Side-chain swaps in a minibinder against bacterial methionine--tRNA ligase

Target, bacterial methionine--tRNA ligase: MISIEDFLRVELRVAVIKHAEPHPNADKLLVLKIDAGDGNQERQIVAGIKNYYTPEELIGKQIVIVNNLAPSVIRGVESQGMLLAAKDAEKLAILTTEKNVQPGSGIQ

Starting binder: GIEGMTDAERLAEARRVWRKAHDLLNEMEDAQFDEVVERIGLVNPHGPNLLASPEERARKAIDVHAAVEEILAR

A model of the two together, with the target as the first chain:
């Protein structure tokens, strides 16, 4: 069990994938450039979704990210957040918005 | 095993084991890293199932670390 105060420490936001490419040092990872509503600055995140999505189908997709995650370096590439996905035994599905909203929109 | 732990103990174990695995994951050879990802899945390489239960997080961290150790031992 967690308290509502514990949950409120996590900041979720909508972001839009602008670019996706294979990670230079890890063939099974993708490096994503995302618009999280940061004005003219794109944010970079690393995700292990290459077996499930092509870079082309990711462009323009709205995703849900943990916005306030401390950055980490993953195989030499900085990751400034993480996307949310659901996974079962065979499939992975990125959480998205059913209708488009502005990049950086909050989740409630 | 983690079966007799409290949730706080499981979270501490997950953190401890993940730190070991994470260091190795960042230093191992590219082909070995790709094999770990293919075998275990690392959707978010920041940590093991960060939004899962304490038990699931601890189990994932242990499984990732074990896979890393096995692959490095070859």
């Amino acid at each position: 069990m967690i308290s509502i105060e514990d949950f409120l420490r996590v900041e979720l936001r909508v972001a839009v994938i602008k670019h996706a490419e294979p990670h230079p040092n890890a063939d099974k990872l993708l490096v994503l450039k995302i618009d999280a509503g940061d004005g003219n600055q794109e944010r970079q995140i690393v995700a292990g979704i290459k077996n499930y999505y092509t870079p082309e189908e990711l462009i323009g997709k709205q995703i849900v990210i943990v916005n306030n995650l401390a950055p980490s370096v993953i195989r030499g590439v900085e990751s400034q957040g993480m996307l949310l996905a659901a996974k079962d035994a065979e499939k992975l599905a990125i959480l998205t918005t059913e209708k488009n909203v502005q990049p950086g929109s909050g989740i409630q | 095993g983690i079966e007799g732990m409290t949730d706080a103990e499981r979270l501490a174990e997950a953190r401890r084991v993940w730190r070991k695995a994470h260091d190795l994951l960042n230093e191992m050879e590219d082909a070995q890293f790709d094999e770990v990802v293919e075998r275990i899945g690392l959707v978010n390489p920041h940590g093991p199932n960060l939004l899962a239960s304490p038990e699931e997080r601890a189990r994932k961290a242990i499984d990732v670390h074990a896979a890393v150790e096995e692959i490095l031992a070859r």

However plausible they seem, the structures and binding effects described here were all computed, not measured.

The first mutant was N26L/L50A. In the binder's first helix, N26 hydrogen-bonded to the backbone of target V73 and R75, while loop residue L50 rested on target M82. The predictions suggested that these swaps may make the binder less potent at binding than the starting design, which stayed as the incumbent, the best design so far. No reliable bound structure emerged. A leucine side chain cannot form hydrogen bonds and alanine offers little surface for packing, so either swap could have been responsible.

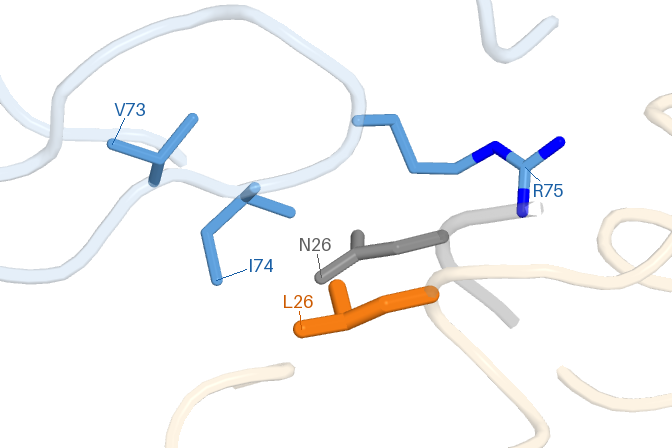
N26L beside target V73, I74 and R75, with the old side chain in gray, the new one in orange and target residues in blue. These views use one predicted model apiece and draw its polar contacts as dashes; the text goes by what most predictions agree on, which may be fewer bonds.

E38D/G41R shortened a second-helix glutamate that paired with target K28 and hydrogen-bonded to target N51, and replaced a loop glycine that had no lasting contact. When these swaps were introduced, predicted binding improved, and the mutant became the incumbent. Binder D38 kept both partners and also packed against target K28. Binder R41 hydrogen-bonded to target Y52, to the backbone of target D88, A89 and K91, and through its own backbone to target K87. That network plausibly outweighed repulsion from the lysine, although the shorter acid may also have helped.

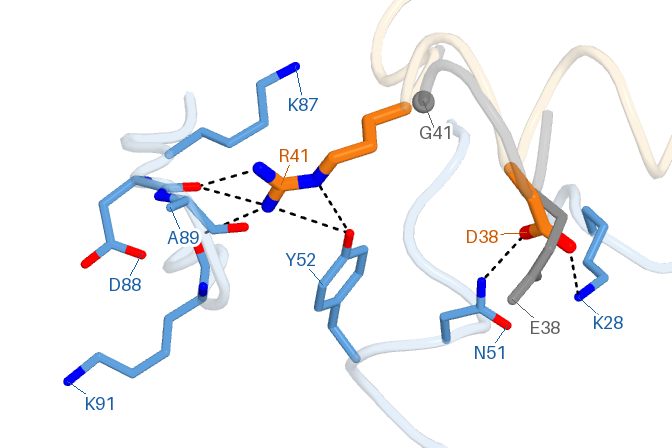
E38D/G41R with target K28, N51, Y52, K87, D88, A89 and K91.

L42V/L51F changed two binder loop leucines, which only grazed target G48 and L84, respectively. If the binder took on these swaps, its complex was expected to form less readily, so they were dropped. The mutant could not be placed with confidence, and such light original contacts did not explain the loss.

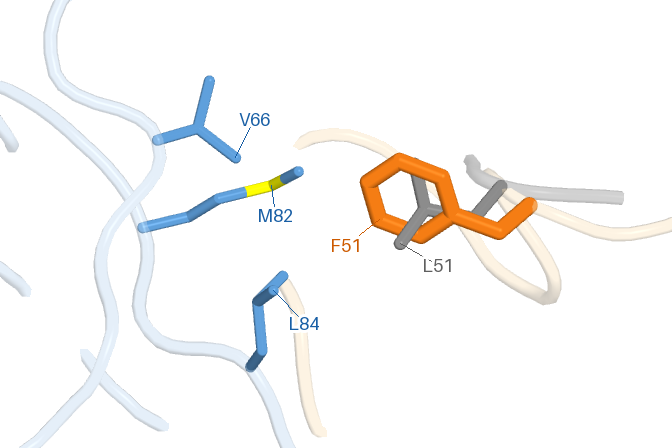
L51F near target V66, M82 and L84.

In E27D/F33Y, the first swap fell on a first-helix residue that brushed target R75, and the second on a second-helix ring seated against target A26, L29 and R75. According to the calculations, the pair may leave the binder far less potent than the incumbent, and it was set aside. There was no dependable model of the complex. The added hydroxyl may have lacked room or a partner, but its effect was not separated from that of E27D.

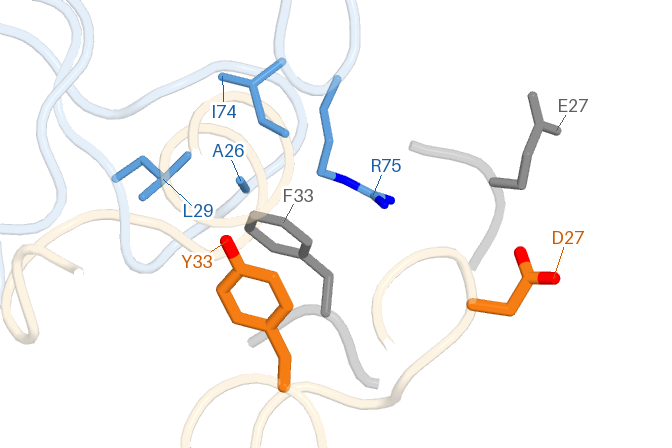
E27D/F33Y laid onto the earlier design's pose, with target A26, L29, I74 and R75.

P45L replaced a binder loop proline that lay against target V46 and I74. With this swap in the incumbent, predicted binding was essentially unchanged, and the proline stayed. The leucine touched target I74 but not V46. Elsewhere, binder H22 gained a hydrogen bond to target S72, and the backbone of binder N26 gained one to target R75. Gains and losses may have cancelled.

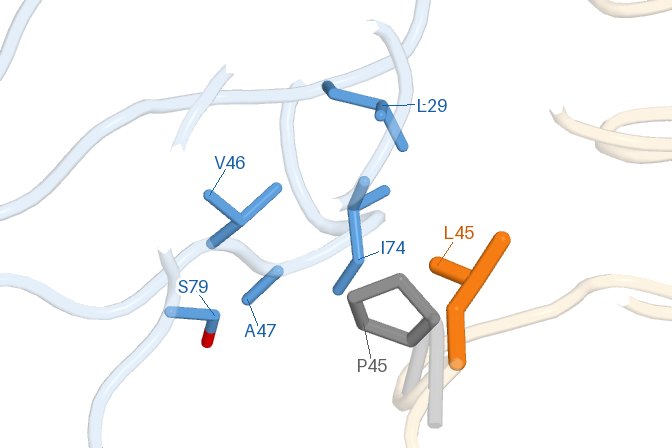
P45L among target L29, V46, A47, I74 and S79.

D34I altered a second-helix aspartate that packed against target D27 and K28 and hydrogen-bonded to their backbone, despite the nearby like charge. With the binder so changed, the complex was predicted to form far less readily, and the incumbent stood. No trustworthy pose was found. Isoleucine removes the repulsion between the acids, but its side chain cannot accept hydrogen bonds, which suggested that those bonds were worth more than the repulsion cost.

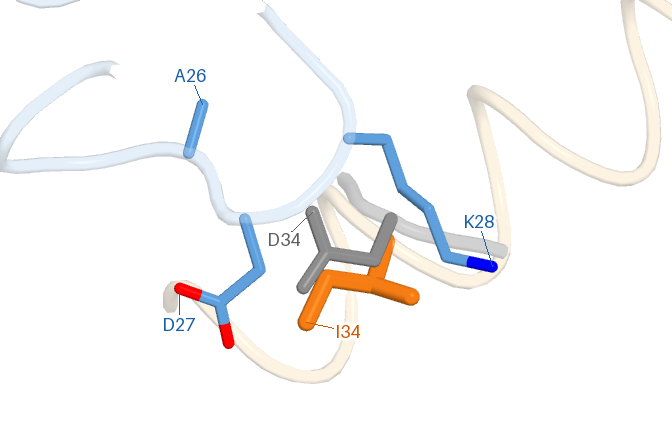
D34I laid onto the earlier design's pose, with target A26, D27 and K28.

R41E reversed the charge of the binder's loop arginine, which bonded to target Y52, K87, D88, A89 and K91. The predictions indicated that this swap may make the binder less potent than the incumbent, so the arginine was retained. Binder E41 packed against target K87 and formed a salt bridge with it, but the hydrogen-bond network was gone. This part of the target apparently rewarded donors for its backbone carbonyls more than a countercharge for its lysine.

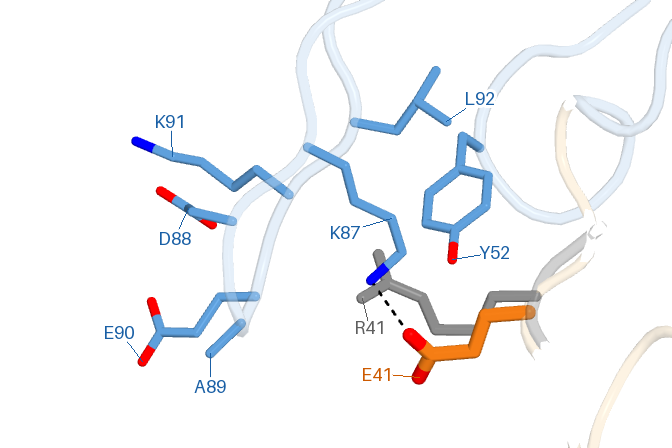
R41E with target Y52 and the stretch from K87 to L92.

E27T/P45L combined a swap at binder E27, on the fringe of target R75, with replacement of the proline that touched target V46 and I74. When both were introduced, computed binding stayed about the same, and neither was kept. Binder T27 still only skimmed target R75, and binder L45 again contacted just target I74. The glutamate at position 27 therefore seemed dispensable.

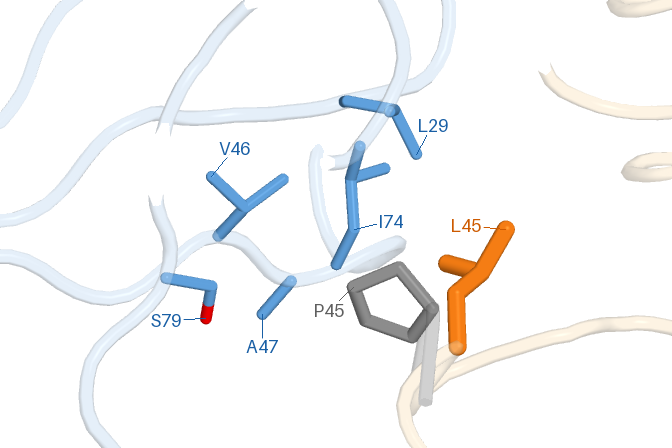
P45L with target L29, V46, A47, I74 and S79.

D30K/L50P replaced a second-helix aspartate that formed a salt bridge with target R75, along with the loop leucine on target M82. If the binder underwent both swaps, its complex was expected to form far more readily, and this mutant became the incumbent. Binder K30 lay along target N25 and A26 and paired with target D27, while binder P50 contacted target V66 as well as M82. Binder H22 also gained a hydrogen bond to target S72, and binder H46 a contact with target M82. The lysine may have eased the crowding of negative charge between target D27 and binder D34, and proline may have stiffened the loop, but their shares could not be separated here.

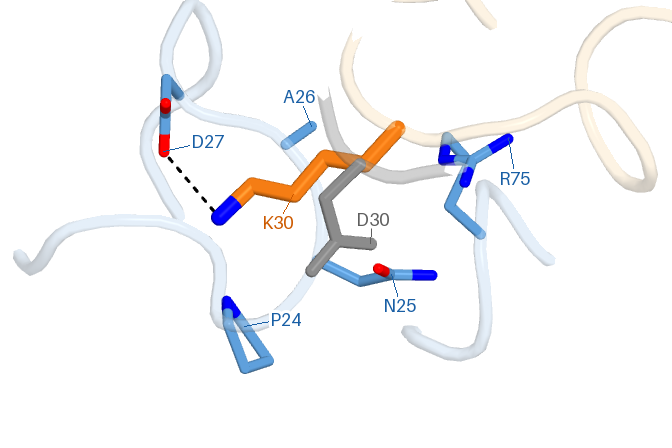
D30K beside target P24, N25, A26, D27 and R75.

N26L/F33S exchanged the asparagine bonded to the backbone of target V73 and R75, and the ring resting on target A26, L29 and R75. As modelled, these swaps may render the binder far less potent than the incumbent, and they were discarded. The mutant had no convincing bound position. Losing both an amide's hydrogen bonds and a large nonpolar surface was a likely cause.

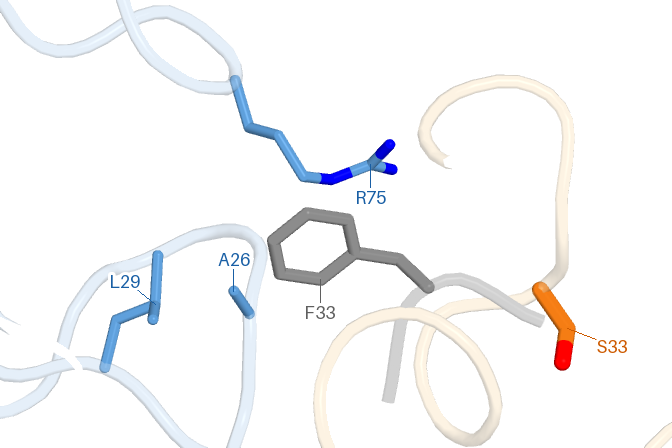
F33S laid onto the earlier design's pose, with target A26, L29 and R75.

K30Q neutralized the binder lysine that ran past target N25 and A26 to pair with target D27. When it was put into the incumbent, predicted binding weakened greatly, so the lysine stayed. The complex could not be modelled reliably. Glutamine is also long and polar but cannot form a salt bridge, which pointed to the positive charge as the useful feature.

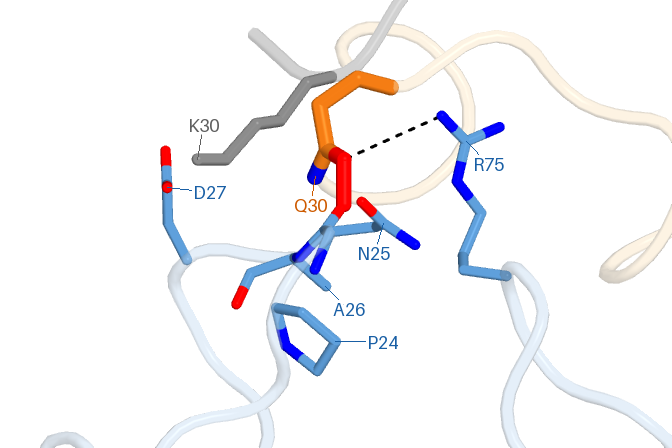
K30Q beside target P24, N25, A26, D27 and R75.

D7Y/N26L changed two first-helix residues that hydrogen-bonded to the target backbone, the aspartate at target M1 and the asparagine at target V73 and R75. With both swaps made, the complex was predicted to form much less readily, and the incumbent remained. No clear binding mode emerged. Every mutant containing N26L had lost ground, consistent with a need for the amide, although that swap was never tested alone.

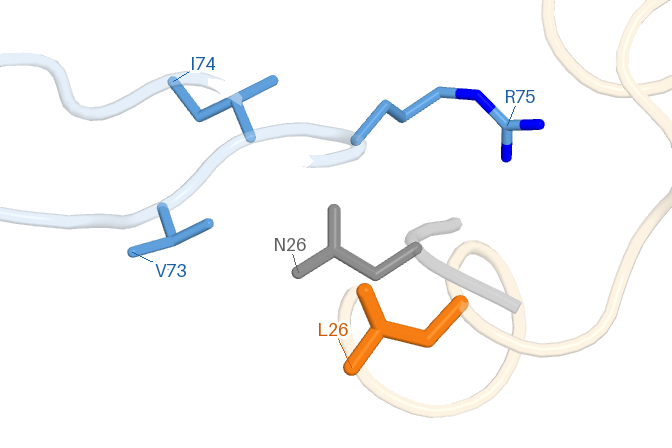
N26L laid onto the earlier design's pose, with target V73, I74 and R75.

L25D put an acid in place of a first-helix leucine whose backbone hydrogen-bonded to target R75. The calculations suggested that this may make the binder much less potent than the incumbent, and the swap was dropped. No firm pose was obtained, and a backbone contact alone did not explain the result. Aspartate is a poor helix former and may have disturbed the fold that presented this backbone.

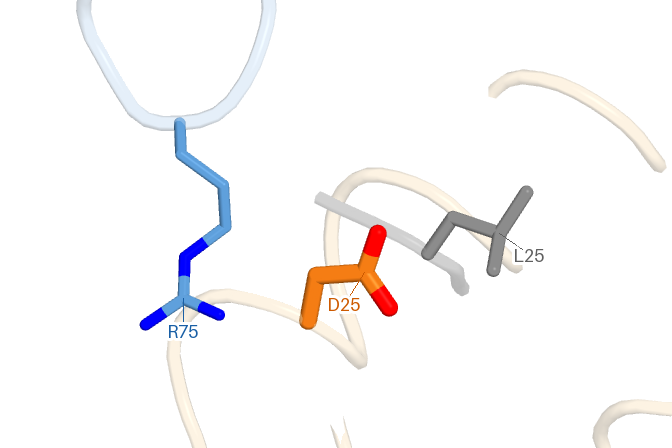
L25D near target R75.

D7M/M28D swapped the aspartate bonded to the backbone of target M1 and a loop methionine whose own backbone bonded to target R75. When the pair was introduced, computed binding was sharply weakened, and neither swap was carried forward. The mutant's placement was uncertain. The cause could have been a lost bond at position 7, a distorted turn between the binder's first two helices, or both.

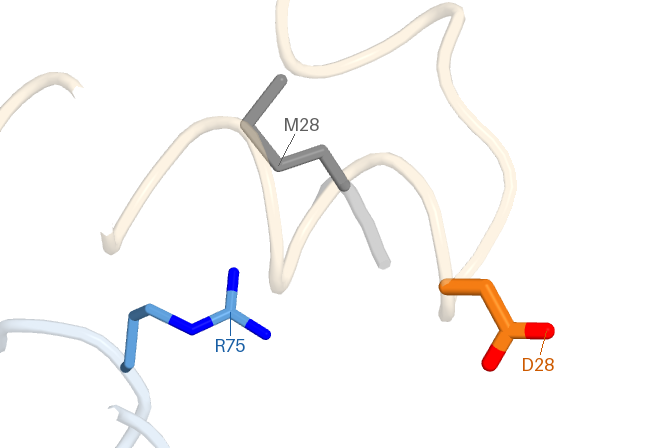
M28D laid onto the earlier design's pose, with target R75.

E29I/N49E involved two binder loop residues in marginal contact with target R75 and M82, respectively. If the binder carried these swaps, its complex was expected to form far less readily, so the incumbent held. There was no reliable structure to inspect, and the old contacts were too faint to account for so large a drop.

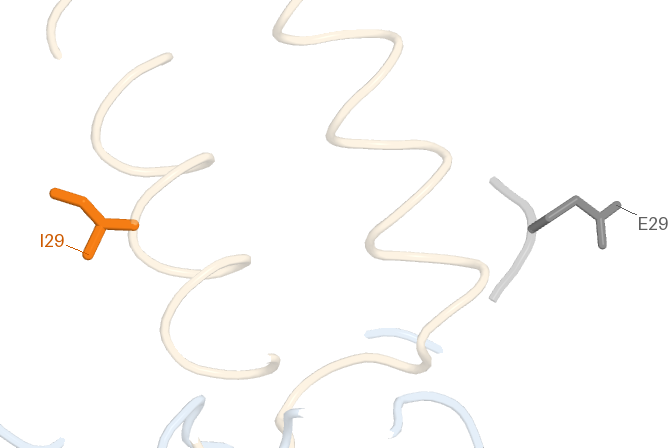
E29I laid onto the earlier design's pose, with no target residue near enough to draw.

F33R/L42A replaced the ring against target A26, L29 and R75 and trimmed the loop leucine that grazed target G48. By prediction, the pair may leave the binder far less potent than the incumbent, and it was not kept. No credible pose resulted. Arginine would bring positive charge into a largely nonpolar contact beside target R75, a likely penalty, though L42A may have added its own.

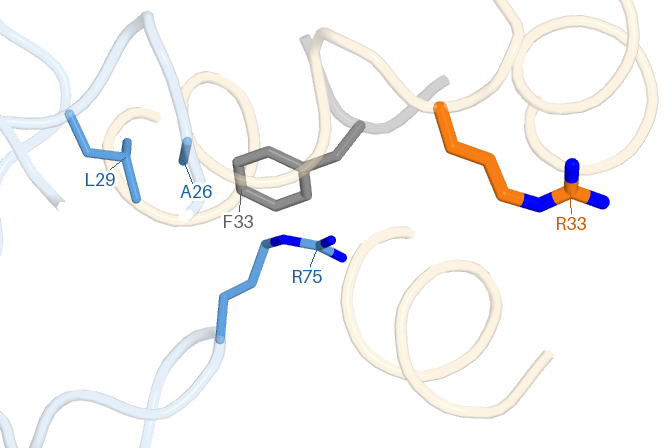
F33R laid onto the earlier design's pose, with target A26, L29 and R75.

F33Y/D34L changed neighbors in the second helix: the ring on target A26, L29 and R75, and the aspartate that touched target D27 and K28 and bonded to the former's backbone. When both entered the incumbent, predicted binding fell steeply, and they were discarded. The bound arrangement was unresolved. The result echoed E27D/F33Y and D34I, and losing the aspartate's hydrogen bonding might have been enough by itself.

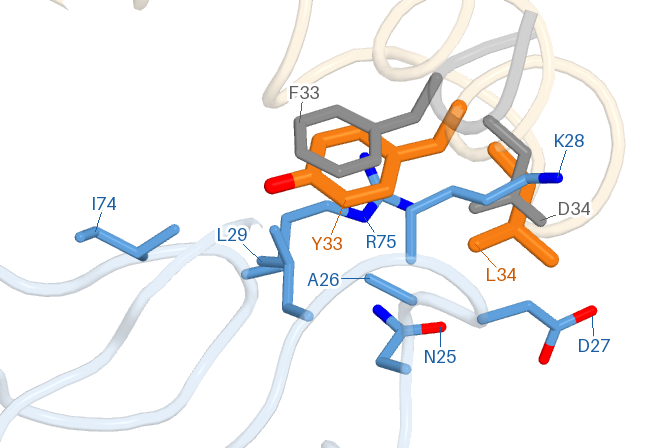
F33Y/D34L laid onto the earlier design's pose, with target N25 through L29, I74 and R75.

P45L was tried again, now in an incumbent carrying D30K/L50P, where the loop proline at 45 touched only target I74. With this swap, the complex was predicted to form more readily, and the mutant became the incumbent. Binder L45 reached target L29 as well as I74, and binder H46 gained contact with target P71. Binder L51 left target L84, and binder P54 left target I2. Bridging two nonpolar target side chains probably made the difference, since the leucine had not reached target L29 in either earlier, neutral attempt.

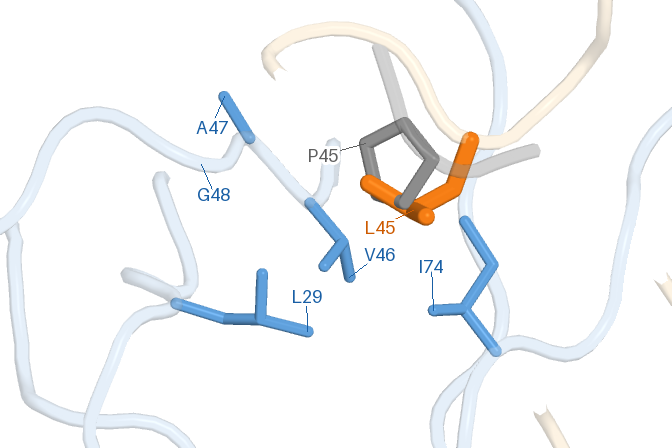
P45L among target L29, V46, A47, G48 and I74.

The best design overall carried D30K/E38D/G41R/P45L/L50P and was predicted to bind far better than the starting design, with a confidently modelled interface.

Final binder: GIEGMTDAERLAEARRVWRKAHDLLNEMEKAQFDEVVDRIRLVNLHGPNPLASPEERARKAIDVHAAVEEILAR

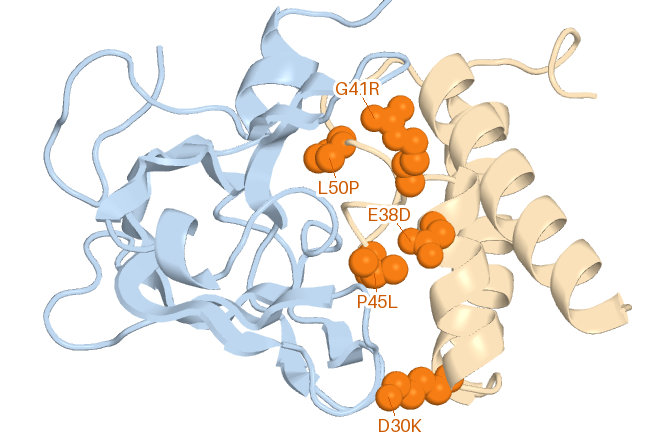
The whole final complex, with the target in pale blue, the binder in pale orange and side chains that differ from the start as orange spheres.

Overall, the predictions favored a binder that hydrogen-bonded to the exposed backbone of the target. That meant aspartate at binder position 34 for target D27 and K28, arginine at 41 for the target loop from K87 to K91, and probably asparagine at 26 for target V73 and R75. Charge pairing was favored at position 30, with lysine facing target D27, while an acid at 38 faced target K28 throughout. The backbone of binder L25 and M28 held target R75, and the unvaried binder residues V43, N44 and H46 bonded to target G48, L83 and S79, respectively.

For packing, the predictions favored keeping phenylalanine at binder position 33 and placing leucine at 45 where it could span target L29 and I74. Proline at 50 fitted against target V66 and M82, though its own contribution was never isolated. They argued against nonpolar replacements at 34, an acid at 25 and loss of the charge at 30, and, from paired swaps only, against changing N26 or F33. They also argued against giving up hydrogen bonds to the target backbone merely to remove a nearby like charge.